A leucine on a helix of the target, zinc D-Ala-D-Ala carboxypeptidase, lies within reach of both the first and second helices of an 86-residue minibinder. Every structure and binding effect here, however plausible, is computed rather than measured.

Target sequence: MNTAHFKEKEFACKCCGETKPNSELMAVLQLVRLHFNKPVVITSSYRCQKHNKAVGGASKSKHLEGIAADIQVKDIEPMEVYHLLDSIFPNHYGIGSYKTFTHIDVRPTKARW

Starting binder: QDRREEFQELIQEFDQIIDKLAEINGNPKLRKRATKLLIGMIKLIPRVIDNRDDDDDDEDLKKEVEKMKEELRELKEDVKEAARSR

In silico complex, binder last:
């Protein structure tokens, strides 16, 4: 499934090319794109078991489920993206801020880091 | 089931509005309306996808979906008008 700003292959595992498209995740990323009006780069999304281990990902990472994306927004700090998502979705989703990217996953429960 | 497909179609239609807003350049009032509507649509996804078919009164969900369809229709028209009038 493609959107105006995101193609399905941008969510593919970098190791094997497999995708697990998720419309809720894509809608959240469209919101980020619309809010900042800046390019959004997906640095990592679906990760197969092999690739998740290779990058040091947790054994229960939401990237394995295809519901997570690590993103960078051009000229916007990862913490600013974090605060936007946290303010809009205060009671669910997993949101984490890292040095160079923001993690967002569409889990039904709340997680922050 | 019909609500899930309809809702997914609304999200895809919204995508077209995002493209048009990027082309218009510099209409912050329309952009804020689009952002608010998308936030509302995303917040409804759990109710639509979670199979909350056993909700005692499905009427509240139907009203919210219909309100969003109407707001989307109005937004599409206002974006088209802004593109013609600037």
């Amino acid at each position: 499934m493609n959107t105006a700003h995101f193609k399905e292959k941008e969510f593919a595992c970098k190791c094997c090319g497999e995708t697990k498209p998720n419309s809720e995740l894509m809608a959240v990323l469209q919101l980020v794109r619309l809010h900042f009006n800046k390019p959004v780069v997906i640095t990592s999304s679906y990760r197969c078991q092999k690739h998740n281990k290779a990058v040091g990902g947790a054994s229960k990472s939401k990237h394995l489920e295809g519901i997570a994306a690590d993103i960078q927004v051009k000229d916007i700090e990862p913490m600013e993206v974090y605060h936007l998502l946290d303010s809009i979705f205060p009671n669910h989703y997993g949101i984490g801020s890292y040095k160079t990217f923001t993690h967002i996953d569409v889990r039904p429960t709340k997680a922050r880091w | 089931q019909d609500r899930r497909e309809e809702f997914q179609e609304l999200i895809q239609e919204f995508d077209q509005i995002i493209d048009k807003l990027a082309e218009i350049n510099g209409n912050p009032k329309l952009r804020k309306r689009a952002t608010k509507l998308l936030i509302g649509m995303i917040k409804l996804i759990p109710r639509v996808i979670d199979n909350r078919d056993d909700d005692d009164d499905d009427e509240d969900l139907k009203k919210e979906v219909e309100k969003m369809k109407e707001e989307l229709r109005e937004l599409k028209e206002d974006v088209k008008e802004a593109a013609r009038s600037r």

That leucine, Leu34, shares a helical surface with the target's Ala27, Gln30 and Leu31, flanked by loops carrying Thr3 and Ile88. Each candidate makes swaps in the binder and is compared with the parent sequence, the best design so far.

Problem: How would F14D/I18V/I45M change the binder's predicted engagement with the target?

Solution: It weakens engagement greatly, and no reliable pose emerges. In the parent, Phe14 and Ile18 both cover the target's Leu34, and Ile45 meets its Glu24. Putting a charge and a shorter side chain beside that leucine plausibly spoils a nonpolar contact.

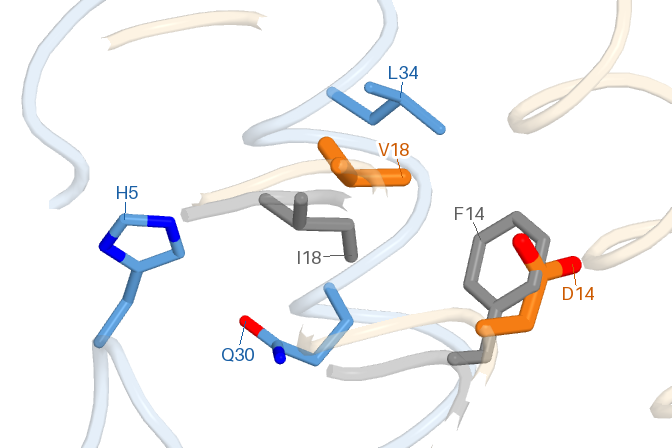
I18V and F14D, laid onto the parent's pose, near target His5, Gln30 and Leu34, with old side chains gray, new ones orange and target residues blue. Each close-up shows one of several predicted models, with close polar atoms joined by dashes; some don't hold up in repeat predictions, and the text doesn't count them.

Problem: With I18V/I39L/I45R, would the modelled binder hold on more firmly?

Solution: No, less firmly. The parent's Ile18 reaches target His5, Gln30 and Leu34, and its Ile39 reaches target Leu31 and Ile88. The candidate's placement is too uncertain to show which swap hurts.

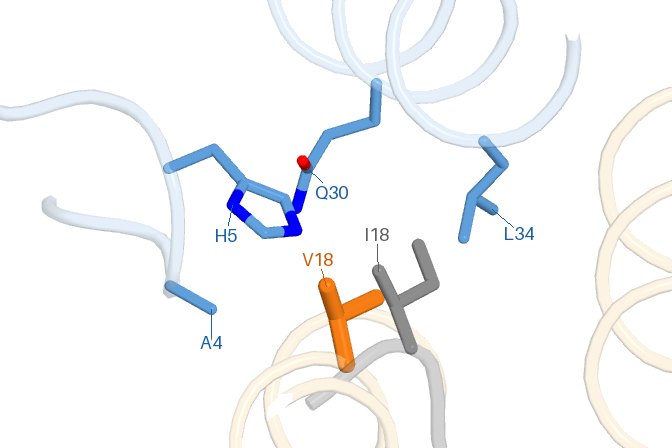
I18V near target Ala4, His5, Gln30 and Leu34.

Problem: A34W: keep or toss, going by predicted binding?

Solution: Toss; predicted binding worsens sharply. The binder's Ala34, on helix 2, only grazes the target's Leu34. Tryptophan yields no dependable pose, suggesting there is too little room for its rings.

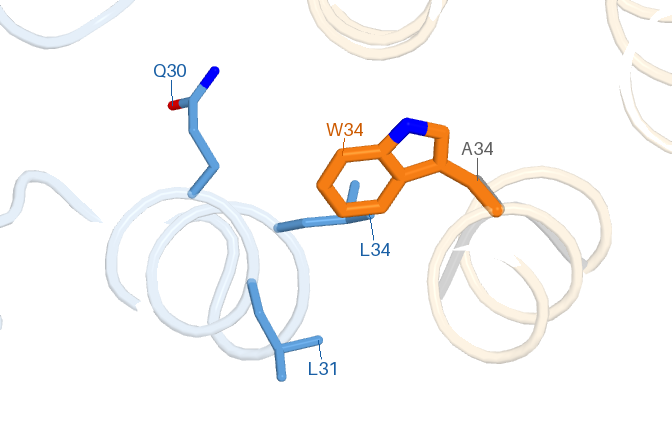
A34W, laid onto the parent's pose, near target Gln30, Leu31 and Leu34.

Problem: What is the expected affinity change for I11F/E23Q?

Solution: An increase, so this becomes the parent sequence. On helix 1, Ile11 hardly reaches the target's Ala27, whereas Phe11 rests against it. Binder position 23 makes no lasting contact either way, so the ring is the likelier contributor, perhaps filling space above the small alanine.

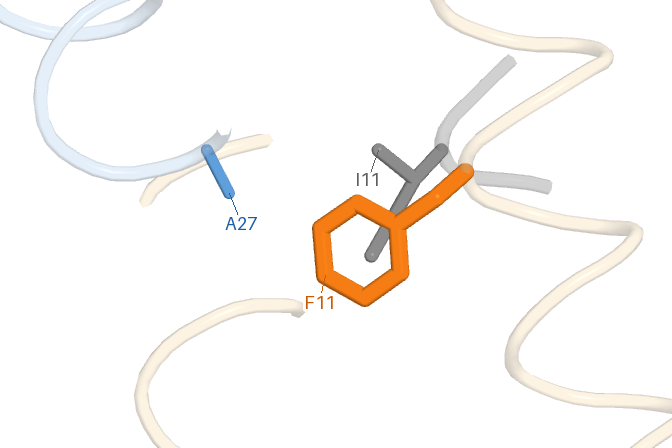
I11F beside target Ala27.

Problem: What does I45N/P46L do to predicted affinity?

Solution: It raises it, and both swaps carry forward. On helix 2, Pro46 has no regular partner, but Leu46 nestles against target Phe89, His92 and Tyr93. Leucine suits aromatic faces and is kinder to a helix than proline. The binder's Asp50 also gains a hydrogen bond to His92, while Asn45 loosens the contact with target Glu24.

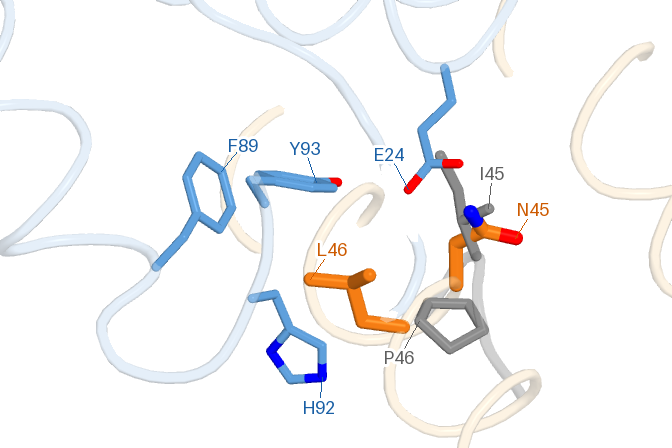
P46L and I45N with target Glu24, Phe89, His92 and Tyr93.

Problem: Assume I42L/D50E/K62R is introduced. Is binding predicted to drop?

Solution: No, it is predicted to stay about level, and the parent stands. Like Ile42, Leu42 touches target Ala27, Val28, Leu31 and Phe89, though it loses Tyr93. Glu50 preserves the hydrogen bond to target His92, and position 62 lies outside the interface. Similar chemistry appears to do similar work.

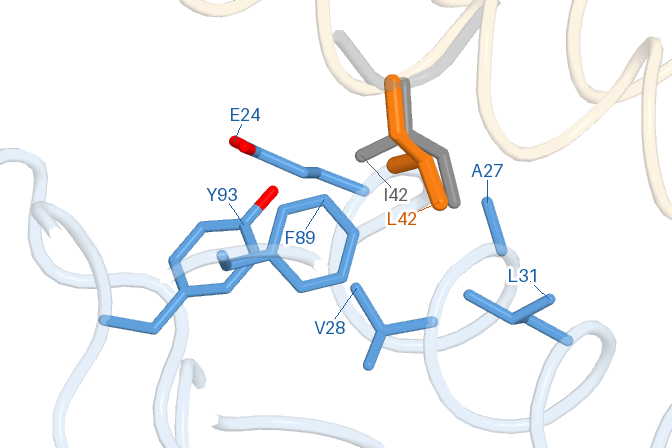
I42L among target Glu24, Ala27, Val28, Leu31, Phe89 and Tyr93.

Problem: How would Q8S/N45K alter modelled engagement?

Solution: It leaves engagement essentially unchanged, so the parent stays. Ser8 gives up a glancing contact with target Ser23. Lys45 brushes that serine instead of pairing with target Glu24, so its positive charge seems to buy little.

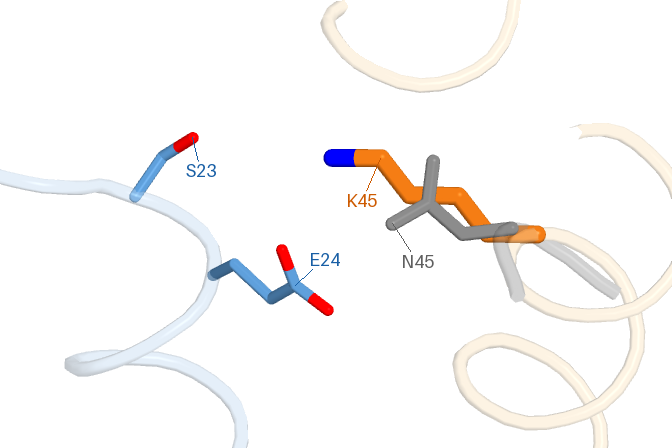
N45K near target Ser23 and Glu24.

Problem: Would F11W/Q12L/R31L give a firmer predicted hold?

Solution: No, a looser one. Trp11 keeps target Ala27 but loses Ser23, and Leu12 drops a faint contact with target Met1. Replacing the binder's Arg31 with leucine retains contact with target Leu34 and Asn37 but removes a hydrogen bond to the Leu34 backbone. The blame cannot be divided.

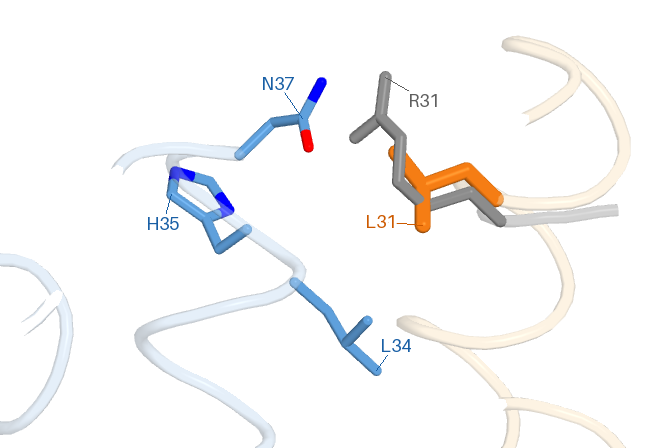
R31L near target Leu34, His35 and Asn37.

Problem: D15L/I39M/L46W: keep or toss, on computed binding?

Solution: Toss; computed binding worsens. Leu15 still touches target Thr3 but forfeits Asp15's hydrogen bonds to target Gln30 and the Ala4 backbone. Met39 keeps Ile39's partners. Trp46 adds a hydrogen bond to target Tyr93, yet the binder's Asp50 loses its bond to target His92. The polar losses may outweigh the gains.

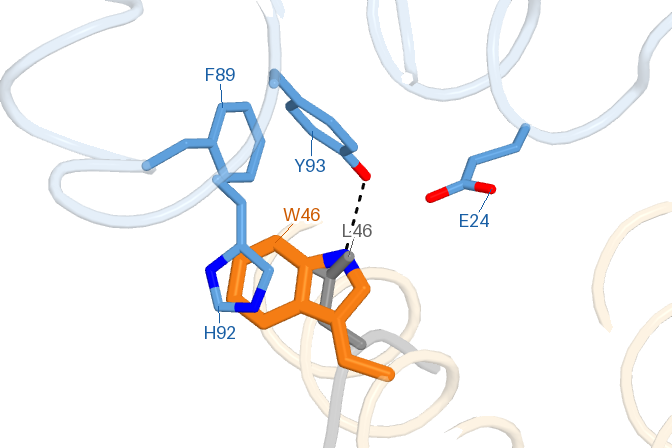
L46W with target Glu24, Phe89, His92 and Tyr93.

Problem: What affinity change is expected from Q8H/I42V/K43L?

Solution: A decrease. His8 gains a hydrogen bond to target Ser23, but Val42 retains only target Phe89, losing Ala27, Val28, Leu31 and Tyr93. Position 43 shifts from target Ile88 to Phe89. Valine is probably too short to span this nonpolar patch.

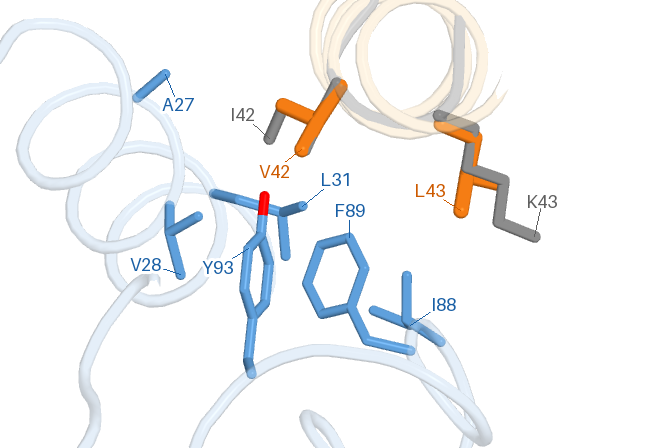
I42V and K43L with target Ala27, Val28, Leu31, Ile88, Phe89 and Tyr93.

Problem: What does D15F do to modelled affinity?

Solution: It raises it, giving a new parent sequence. Asp15's hydrogen bonds go, but Phe15 spreads across target Thr3, Met26, Ala27 and Gln30. The binder's Asp19 takes over the bond to the target's Ala4 backbone, and its Gln12 bonds to target Ser23. Leucine here reached only Thr3, so the ring's wider coverage likely repays the lost polar contacts.

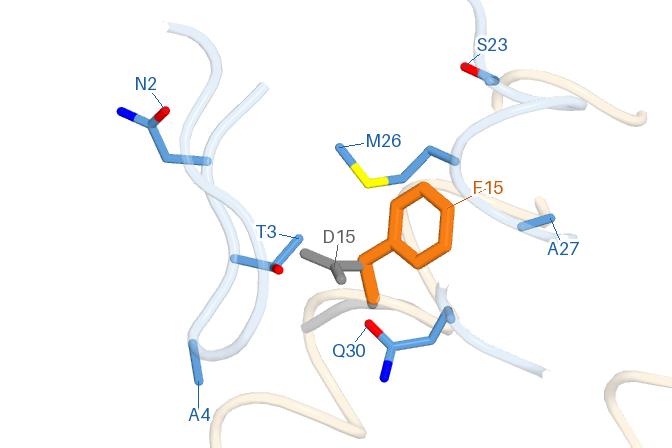
D15F with target Asn2, Thr3, Ala4, Ser23, Met26, Ala27 and Gln30.

Problem: Assume I42D/K43F/I49K is introduced. Is a drop in binding predicted?

Solution: Yes, a steep one, with no trustworthy pose. The parent's Lys43 leans on target Ile88, and its Ile49 skims target Glu24. The chief suspect is Asp42, which puts a charge where isoleucine sat among nonpolar side chains. Burying a charge without a partner is costly.

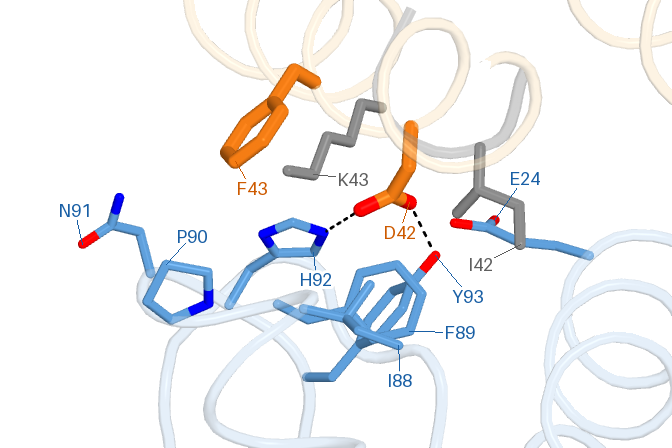
I42D and K43F near target Glu24, Ile88, Phe89, Pro90, Asn91, His92 and Tyr93.

Problem: How would R31D/L38V affect predicted engagement?

Solution: It stays much the same, and the parent is retained. Asp31 abandons target Asn37 and the hydrogen bond to the Leu34 backbone. Val38, on helix 2, keeps target Ala27 and Leu31 while losing Gln30. Arginine's bond therefore looks dispensable, which casts doubt on it as the reason F11W/Q12L/R31L fares worse.

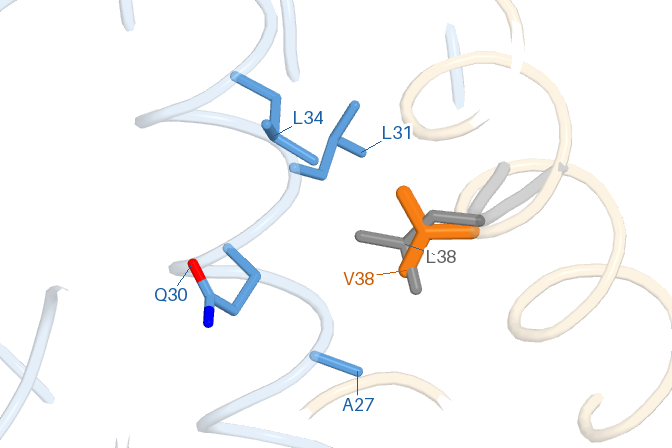
L38V with target Ala27, Gln30, Leu31 and Leu34.

Problem: Given F11Q/R31S, would the binder be expected to grip more firmly?

Solution: No, less firmly. Gln11 hydrogen-bonds to target Ser23 but leaves Ala27, and the binder's Phe14 and Thr35 slip off target Leu34. Ser31 loses arginine's contacts, but so did Asp31 without evident harm, which points toward the missing ring at position 11.

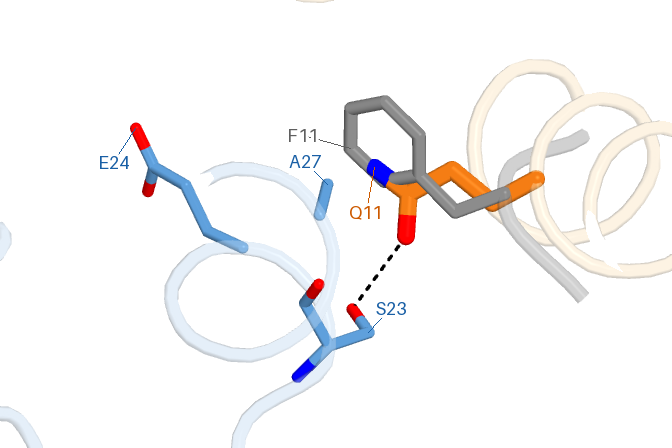
F11Q near target Ser23, Glu24 and Ala27.

Problem: T35S/I42S/K43N: keep or toss, as far as predicted binding goes?

Solution: Toss; predicted binding is far worse, and the pose is unresolved. The swaps shorten side chains that meet target Leu34, the patch around Val28, and Ile88, respectively. Small, polar Ser42 probably leaves that patch unfilled, in line with the valine and aspartate candidates.

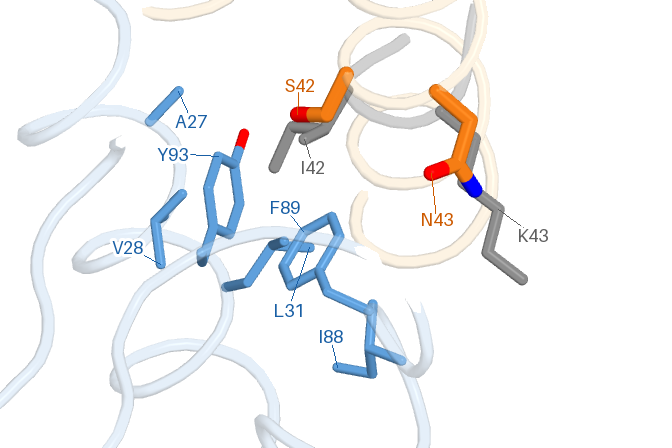
I42S and K43N near target Ala27, Val28, Leu31, Ile88, Phe89 and Tyr93.

Problem: What is the expected affinity change for F14I/F15L/L38I?

Solution: A decrease. Ile14 lets go of target Leu34, Leu15 keeps target Met26 and Gln30 but loses Thr3 and Ala27, and Ile38 loses Gln30. Val38 showed that last loss to be tolerable, so the removal of the rings is the likelier cause. Being nonpolar seems insufficient without reach.

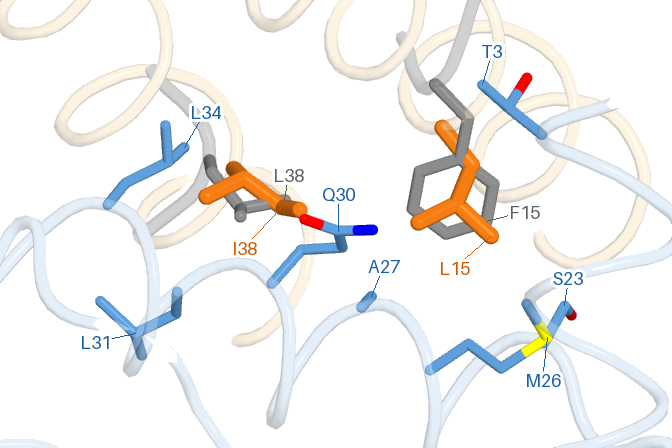
F15L and L38I with target Thr3, Ser23, Met26, Ala27, Gln30, Leu31 and Leu34.

Problem: What does I18V/N45L/L46E do to computed affinity?

Solution: It lowers it greatly. Val18 has only a tenuous contact with target Leu34, though Leu45 settles against target Glu24. Glu46 hydrogen-bonds to target Tyr93 but loses Phe89 and brings a negative charge close to Glu24. Repulsion and thinner nonpolar contact may both contribute.

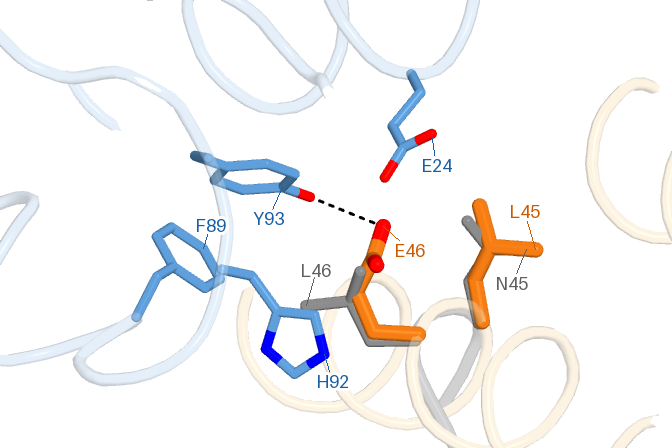
L46E and N45L with target Glu24, Phe89, His92 and Tyr93.

Problem: Assume I42L/L46I is introduced. Is binding predicted to fall?

Solution: No, it is predicted to hold roughly level, so the parent remains. Ile46 meets target Phe89, His92 and Tyr93 just as leucine does. Leu42 again loses Tyr93, while the binder's Asn45 gains a hydrogen bond to target Glu24. Both positions appear to accept either isomer.

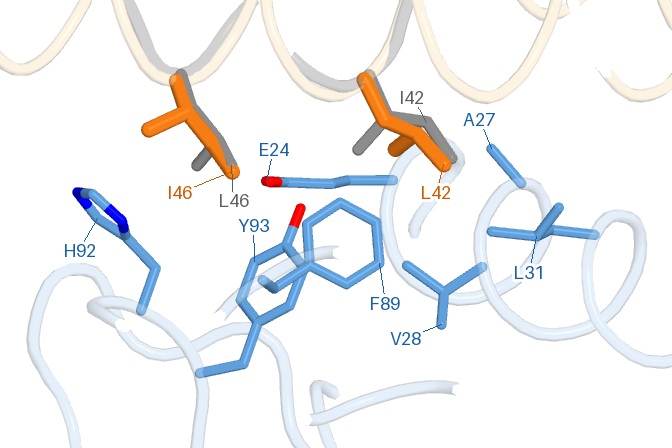
I42L and L46I with target Glu24, Ala27, Val28, Leu31, Phe89, His92 and Tyr93.

Problem: How would I42L/D57K/K76R change modelled engagement?

Solution: It strengthens engagement, and the swaps are kept. Leu42 loses target Tyr93 and Asn45 bonds to target Glu24, but both also happen in the earlier Leu42 candidates, which bring no gain. Lys57 and Arg76 sit on helix 3, with no persistent target partners. The contacts do not explain this improvement.

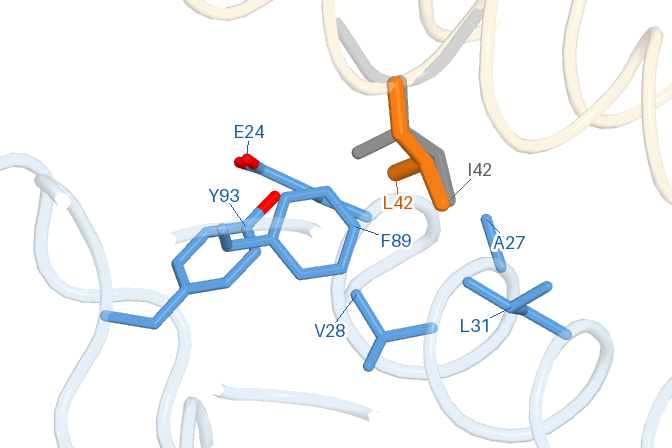
I42L beside target Glu24, Ala27, Val28, Leu31, Phe89 and Tyr93.

This last candidate is the best overall, carrying I11F/D15F/E23Q/I42L/I45N/P46L/D57K/K76R. It is predicted to bind far better than the starting design, and its interface is modelled with confidence.

Final binder: QDRREEFQELFQEFFQIIDKLAQINGNPKLRKRATKLLIGMLKLNLRVIDNRDDDDKDEDLKKEVEKMKEELRELREDVKEAARSR

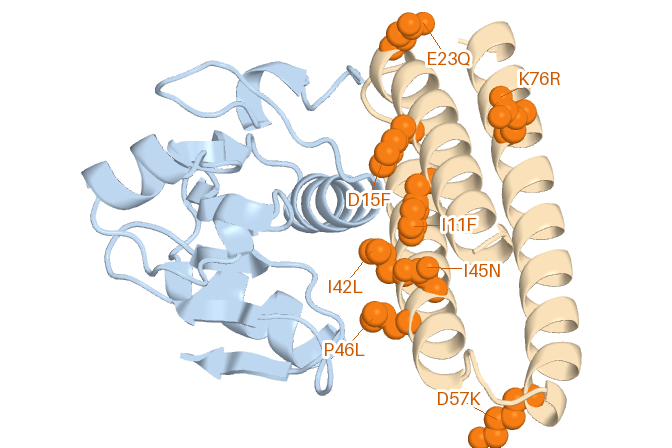
The whole final complex, with the target pale blue, the binder pale orange and side chains that differ from the start as orange spheres.

The predictions favor broad nonpolar coverage from two binder helices. On helix 1, they favor phenylalanine at 11 over target Ala27 and at 15 across target Thr3, Met26, Ala27 and Gln30, with Phe14 and Ile18 against target Leu34. On helix 2, they favor leucine or isoleucine at 42 for target Ala27, Val28, Leu31 and Phe89, and at 46 for target Phe89, His92 and Tyr93. The binder's Leu38 and Ile39 complete the cover of target Leu31.

Hydrogen bonds border this core, from binder Gln12, Asp19, Asn45 and Asp50 to target Ser23, the Ala4 backbone, Glu24 and His92, respectively, though none is tested alone. The predictions disfavor tryptophan at binder position 34. With less certainty, because the swaps come in groups, they also disfavor short or polar side chains at 42, a negative charge at 46, valine at 18, and replacing the phenylalanines of helix 1.